The starting design is a nanobody that sits against strands and adjoining loops of the toxin CcdB from Paracoccaceae, making contact mainly through CDR1 and CDR2.

Starting nanobody: EVQLVESGGGLVQPGGSLRLSCAASGFTFIEHFMYWVRQAPGKGLEWVSEIQHDGDYKKYPQSVRGRFTISRDNAKNTLYLQMNSLRPEDTAVYYCAKGRYTSPSETFFDDNIVRGQGTLVTVSS

Target CcdB: MSSQFDLYRDPQGGLLLVLQSDAVDTLDTRVFASVVPAGKGGISALDRLSVPLIFAEREYRVMLNLLGTARLGRMGERVGTYPHLRDQITRAFDLLYSGL

Predicted structure:
């Protein structure tokens, strides 16, 4: 079963960070944010909506403006877990949802 | 080709310790969670431990928590399990595993889990 802040590599090689609370983990779908390599163009324009993440000694950004959903069986392989990012991600969600 | 080779098993008395090793090759080791699973005689596979790519996250079932420690050396592509305070119920073939993991609380892993041939641990007086 996937848990909140688990990182998956999907079949196309993309990285997905699970955002869905464990309180609703009985659903067979998950809400996630896309995780992209740091240094992609346009990331600085979205700095307040992105959160840094280290995977396999490389820096990535969790993009809170790039949300999606998938069924559990289509997310691919779990390759990390990042519960320490909770506060940063919550702040990015507050900005996205409330403008604060 | 993915290869996982476990070693370090043997016969040990209750209360003793063993350190298992797993040499990994054929894949980018640092990009994966790694696992120890075990199979006691006549039983299914039981999850024993997991470790994140950088070693910062580790998880254990209640049955081994405080006694077993998973670690990894990404420079050597090697996974370890330090087993302390061993009990007769720890007797099993221990496997190093790689692949998709559906839940740490499950009694089995899906068919995409790659594992070695295992190393036998016998805890007996």
């Amino acid at each position: 079963m996937s848990s909140q802040f688990d990182l998956y590599r999907d079949p196309q090689g993309g990285l997905l960070l699970v955002l869905q609370s464990d309180a609703v983990d009985t659903l067979d779908t998950r809400v996630f944010a896309s995780v992209v390599p740091a240094g992609k163009g346009g990331i600085s324009a979205l700095d307040r909506l992105s959160v840094p993440l280290i995977f396999a000694e490389r820096e990535y950004r969790v993009m809170l403006n790039l949300l999606g959903t998938a069924r559990l069986g289509r997310m691919g392989e779990r390759v990390g877990t990042y519960p320490h990012l909770r506060d940063q991600i919550t702040r990015a969600f507050d900005l996205l949802y409330s403008g604060l | 080709e993915v290869q996982l080779v476990e070693s370090g098993g043997g016969l040990v008395q209750p209360g003793g310790s063993l350190r298992l090793s797993c040499a990994a090759s054929g894949f980018t080791f640092i990009e994966h969670f790694m696992y120890w699973v075990r199979q006691a005689p006549g039983k299914g596979l039981e999850w024993v431990s997991e470790i994140q790519h950088d070693g910062d996250y580790k998880k254990y079932p209640q049955s081994v928590r405080g006694r077993f420690t998973i670690s990894r050396d990404n420079a050597k592509n090697t996974l370890y399990l330090q087993m302390n305070s061993l009990r007769p119920e720890d007797t099993a073939v221990y496997y190093c595993a790689k692949g998709r993991y559906t839940s740490p609380s499950e009694t089995f892993f899906d068919d995409n889990i790659v594992r070695g041939q295992g190393t036998l641990v016998t805890v007996s007086s």

All structures and binding outcomes here are computed predictions, not measurements. Numbering runs sequentially along each chain, without an antibody scheme. Mutations are always in the binder and are made on the template, the best design so far.

## Design 1

Problem: What do Q52M and T102S do together?

Solution: Predicted affinity falls. Binder Q52 lies against target G80 and T81 and hydrogen-bonds to the T81 backbone, while binder T102 only grazes the target. The variant cannot be placed reliably, but methionine lacks the amide that probably makes that bond.

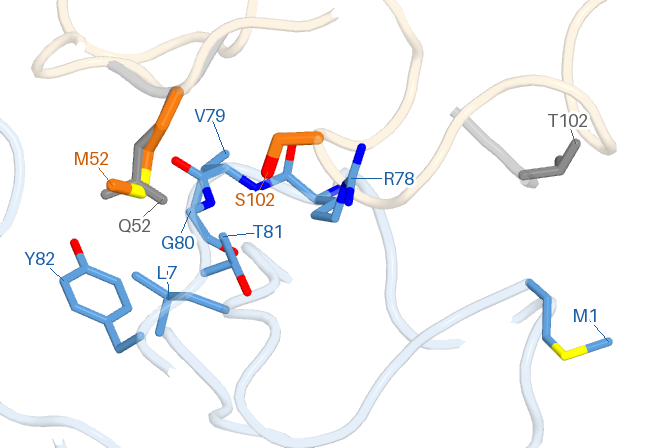
Q52M and T102S overlaid on the template's pose near target M1, G80 and T81, with old side chains gray, new ones orange and target residues blue. The close-ups each come from a single predicted structure, whose polar contacts are dashed; the text counts only contacts that most of the models share.

## Design 2

Problem: How does CDR1 respond to I30L with E31D?

Solution: The modelled interaction gets weaker, and the pose is uncertain. In the template, I30 rests on target A56 and E57, while E31 forms salt bridges with target R9 and R58 and leans on F55. Either mutation could disturb this patch.

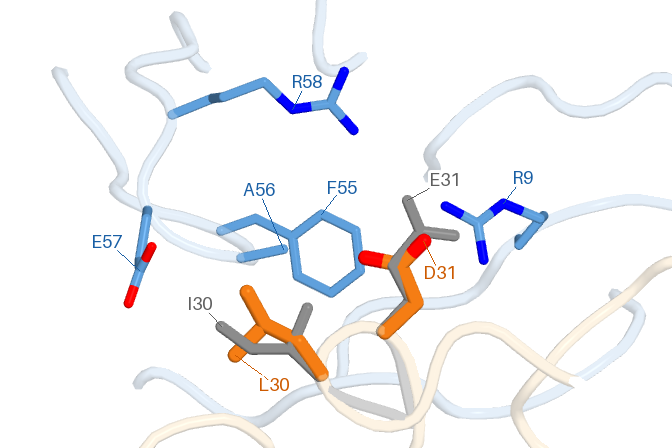
I30L and E31D on the template's pose, beside target R9 and F55 through R58.

## Design 3

Problem: What about E31D alone?

Solution: It is predicted to be harmful. No dependable pose emerges, but aspartate keeps the charge while being one carbon shorter, which suggests that reaching the target arginines matters.

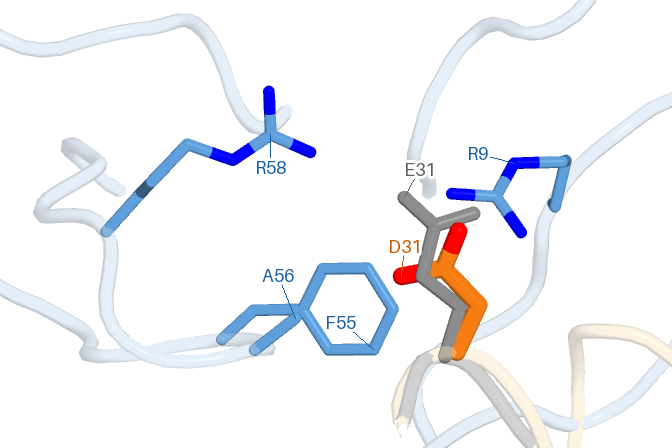
E31D on the template's pose, with target R9, F55, A56 and R58.

## Design 4

Problem: What follows from Y35G?

Solution: This is a poorer predicted binder, with no clear placement. Binder Y35 only brushes target R78, so contacts explain little. Its ring may support neighbouring binder residues.

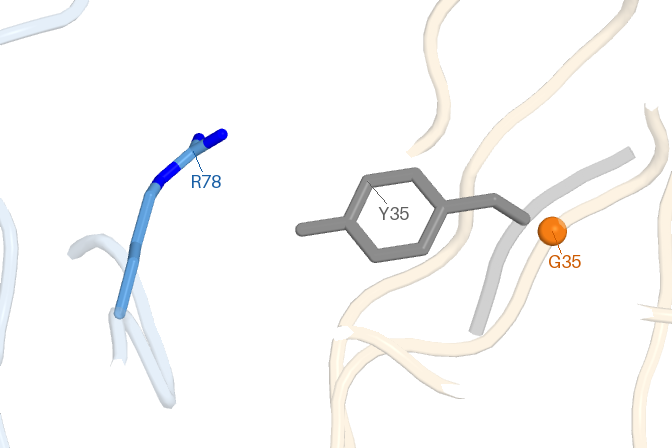
Y35G beside target R78.

## Design 5

Problem: How does F33S fare?

Solution: The design is predicted to bind more weakly. Binder F33 covers the target strand from R78 to T81. The new pose is unresolved, but a small, polar serine probably cannot replace that broad surface.

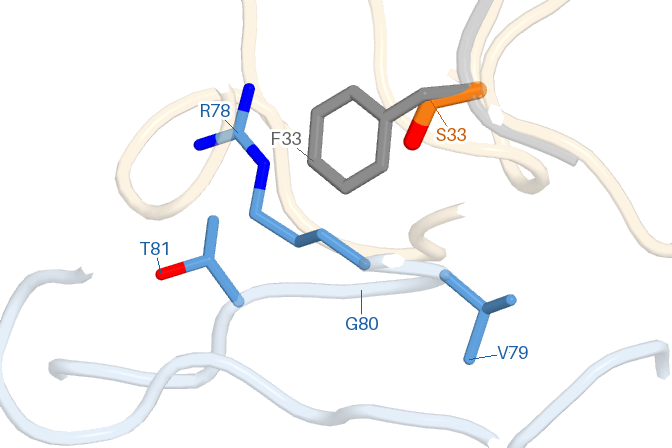
F33S on the template's pose, against target R78 through T81.

## Design 6

Problem: What does D56S do in CDR2?

Solution: Predicted affinity rises sharply, and this becomes the template. Neither residue holds a steady target contact, and binder Q52 loses its packing against target T81, so contacts do not explain the gain. Removing a charge might alter the loop's shape or electrostatics.

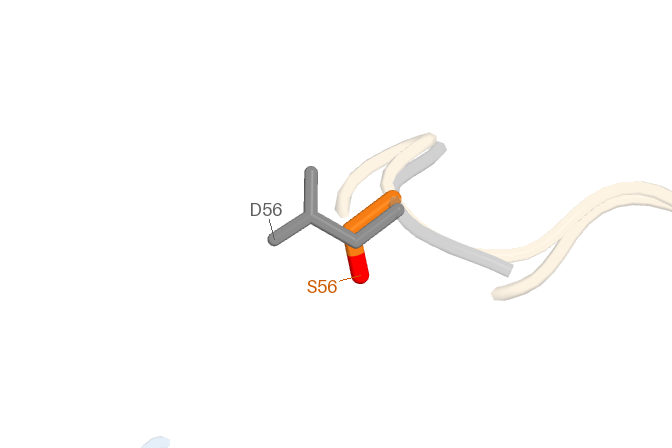
D56S, with no target residue close enough to draw.

## Design 7

Problem: What comes of pairing I30L with Y101G?

Solution: The modelled interaction gets stronger, and both are carried forward. Leucine covers target A56 and E57 as isoleucine does, while glycine gives up most of tyrosine's contact with target G76 and E77. Binder F33 and Q52 gain packing against target T81, and binder E106 against target M1. Losing the ring may let the loops settle, though neither mutation is tested alone.

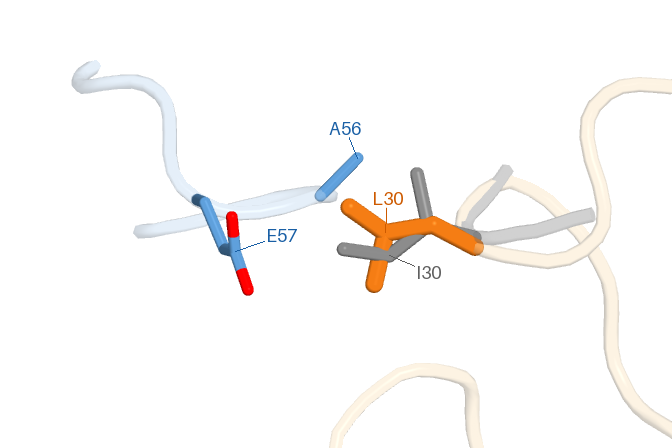
I30L beside target A56 and E57.

## Design 8

Problem: How does this template take Q52M by itself?

Solution: It is predicted to bind far more weakly, with no trustworthy pose. Methionine is similar to glutamine in size, so the likely cost is the hydrogen bond to the target T81 backbone.

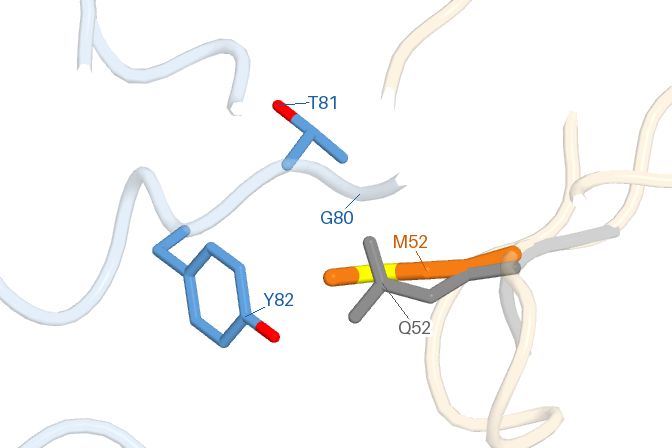
Q52M on the template's pose, near target G80, T81 and Y82.

## Design 9

Problem: What happens with H32N and S105Q?

Solution: Predicted affinity falls steeply. Binder H32 hydrogen-bonds to target E77, whereas asparagine only skims R9 and E77. Binder position 105 loses faint contact with target M1 and Y8. The missing hydrogen bond seems the likelier cause, though the effects are not separated.

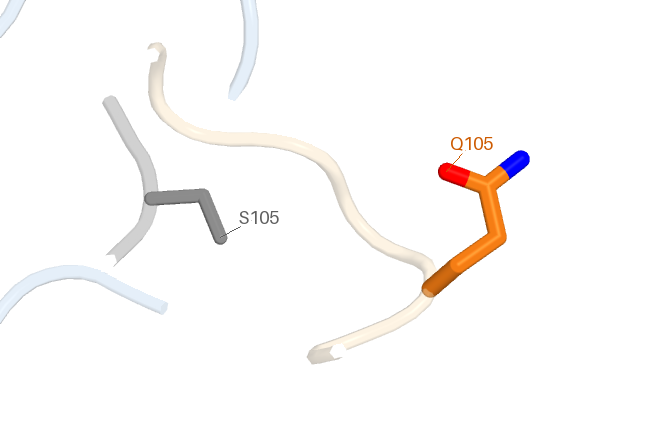
S105Q with the old binder laid onto the new pose, and no target residue near enough to draw.

## Design 10

Problem: Where do L30I and K98E lead?

Solution: The pair is predicted to be harmless but no real help, so the template stays. Either residue at binder position 30 rests on target A56 and E57. Binder E98 brings a like charge near target E77, and binder F33 and E106 lose packing on target T81 and M1, respectively. A new hydrogen bond from binder Y35 to target R78 may compensate.

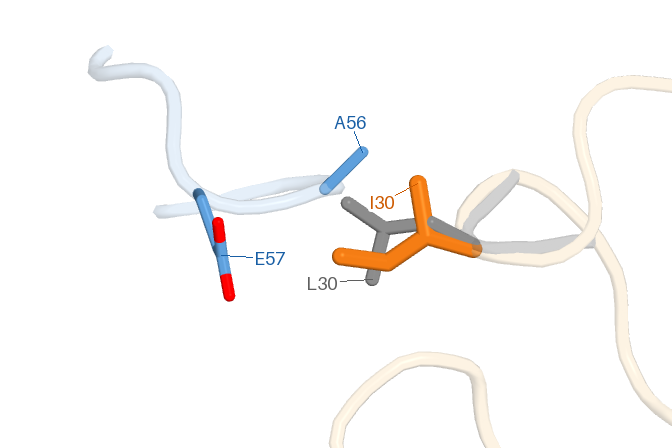
L30I next to target A56 and E57.

## Design 11

Problem: What is the effect of Q52Y with E106S?

Solution: The result is a far poorer predicted binder that cannot be positioned with confidence. Tyrosine may be too bulky for glutamine's place at target G80 and T81. Binder E106 meets target M1 through packing and a backbone hydrogen bond, and serine offers less surface to pack.

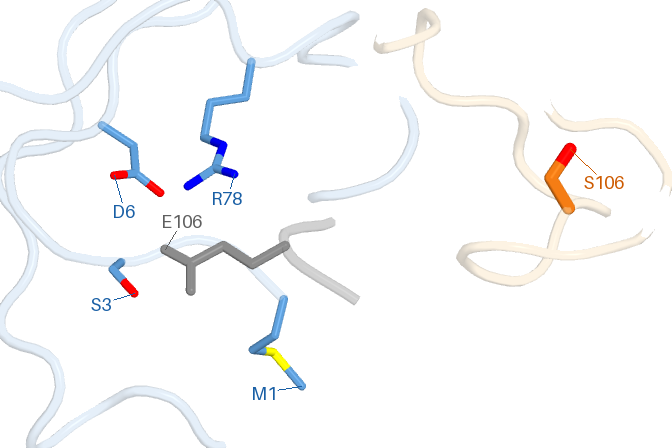
E106S on the template's pose, near target M1, S3, D6 and R78.

## Design 12

Problem: How do H32R and F109D perform?

Solution: The design is predicted to bind more tightly and becomes the template. Arginine turns the hydrogen bond with target E77 into a salt bridge, and the binder's G101 backbone also bonds to E77, although binder F33 and Q52 lose some packing. Position 109 makes no lasting target contact either way. Charge pairing plausibly helps, but F109D may contribute.

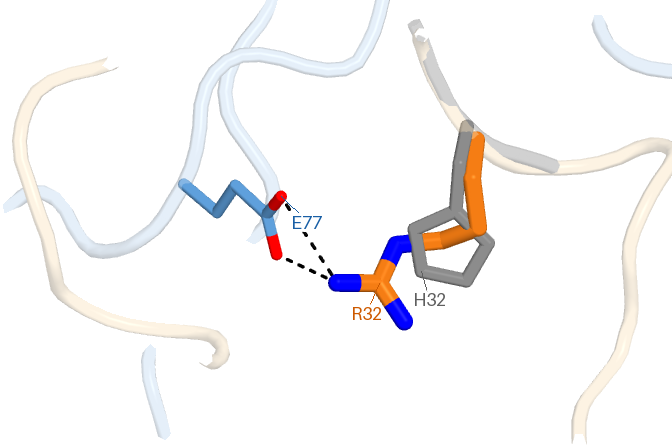
H32R beside target E77.

## Design 13

Problem: What if R32H accompanies H53F?

Solution: The modelled interaction weakens. The salt bridge to target E77 reverts to a hydrogen bond, and binder G101 loses its bond there. Phenylalanine touches target F55, A56, G80 and Y82 but cannot make histidine's hydrogen bonds to Y82 and the A56 backbone. Extra packing apparently does not repay these polar losses.

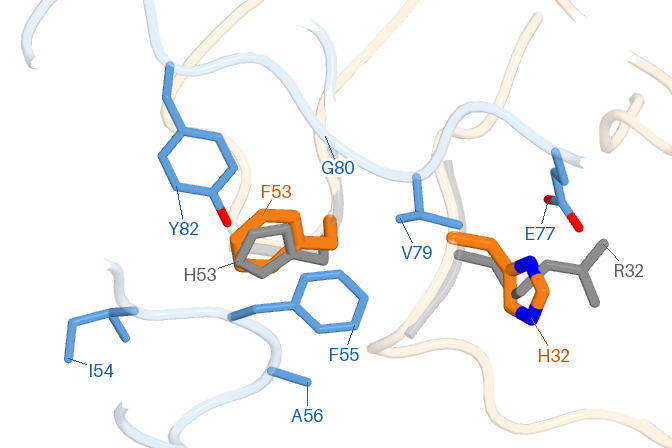
R32H and H53F among target F55, A56, E77 and Y82.

## Design 14

Problem: What do E31L and G101E bring?

Solution: They are predicted to be very harmful, leaving the pose undetermined. Leucine cannot keep binder E31's salt bridge to target R9. Glutamate at 101 may repel target E77, which the glycine backbone bonds to in the template.

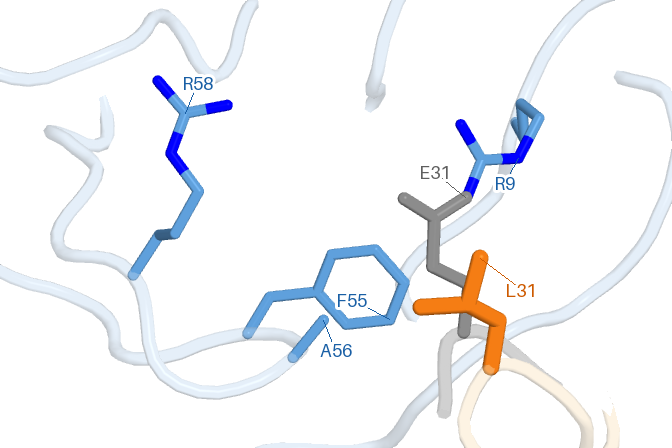
E31L on the template's pose, with target R9, F55, A56 and R58.

## Design 15

Problem: How does E31F fare alongside R100S?

Solution: Predicted affinity drops greatly. Phenylalanine lies against target F55 and A56 but forfeits the R9 salt bridge, and serine loses arginine's light contact with target E77. Hydrogen bonds from binder H53, G101 and E106 also disappear. Losing either charge could be responsible.

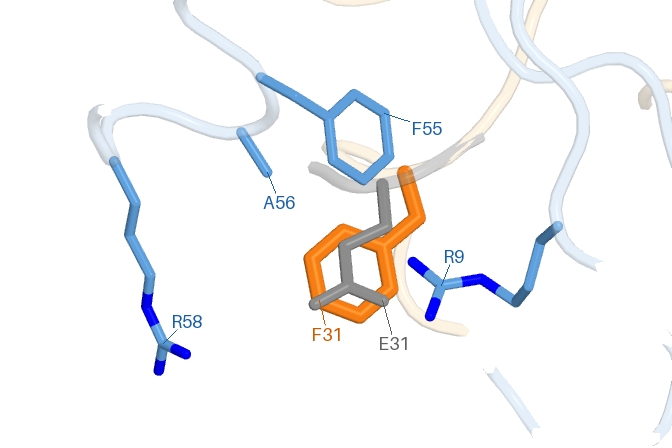
E31F near target R9, F55, A56 and R58.

## Design 16

Problem: What results from F33Y with H53S?

Solution: The modelled interaction gets much weaker. Tyrosine keeps phenylalanine's packing along target R78 to G80. Serine bonds to the target V79 backbone but abandons histidine's contacts with F55, A56 and Y82. That loss looks the likelier cause, though neither mutation is isolated.

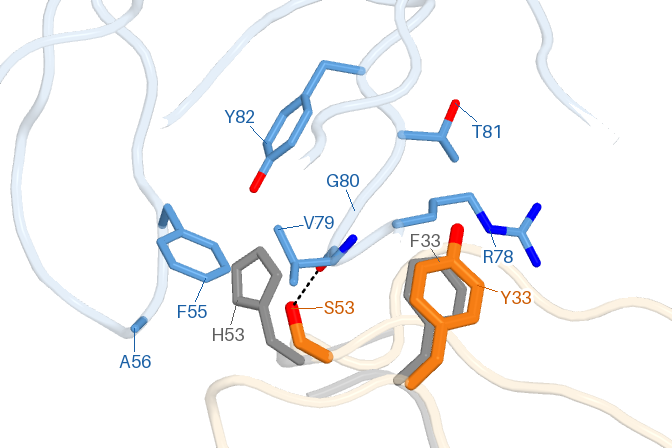
F33Y and H53S with target F55, A56 and R78 through Y82.

## What this target wants

The best overall is design 12, a far better predicted binder than the start, with a confidently modelled interface. It carries I30L, H32R, D56S, Y101G and F109D.

Final sequence: EVQLVESGGGLVQPGGSLRLSCAASGFTFLERFMYWVRQAPGKGLEWVSEIQHDGSYKKYPQSVRGRFTISRDNAKNTLYLQMNSLRPEDTAVYYCAKGRGTSPSETFDDDNIVRGQGTLVTVSS

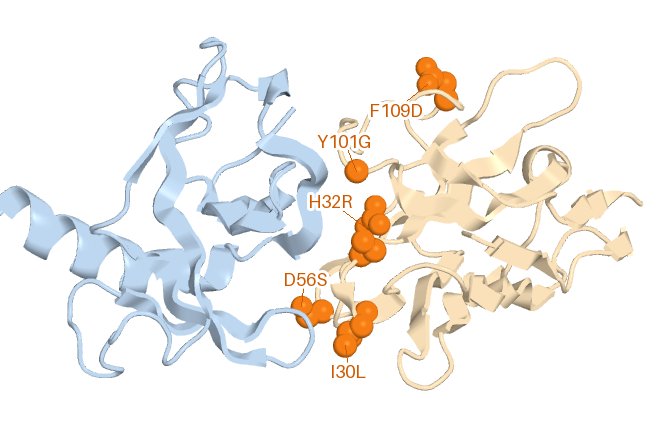
The whole final complex, target pale blue and binder pale orange, with side chains that differ from the start as orange spheres.

The predictions favor complementary charges: binder E31 and E50 facing target R9 and R78, and binder R32 facing target E77. They favor leucine or isoleucine at binder position 30 and an aromatic ring at 33, while binder Y57 rests on target T81.

Hydrogen bonds complete the modelled interface. Binder Q52 reaches the target T81 backbone, and binder H53 reaches target Y82 and the A56 backbone. In CDR3, the G99 and G101 backbones hold target E77, and E106 bonds to the target M1 backbone. Serine is strongly preferred to aspartate at binder position 56, despite making no steady contact.

The predictions argue against shortening binder E31, replacing Q52 with methionine, or stripping the rings from F33 and Y35. Less directly, paired mutations also disfavor hydrophobic residues at 31, asparagine at 32, tyrosine at 52 and replacing H53.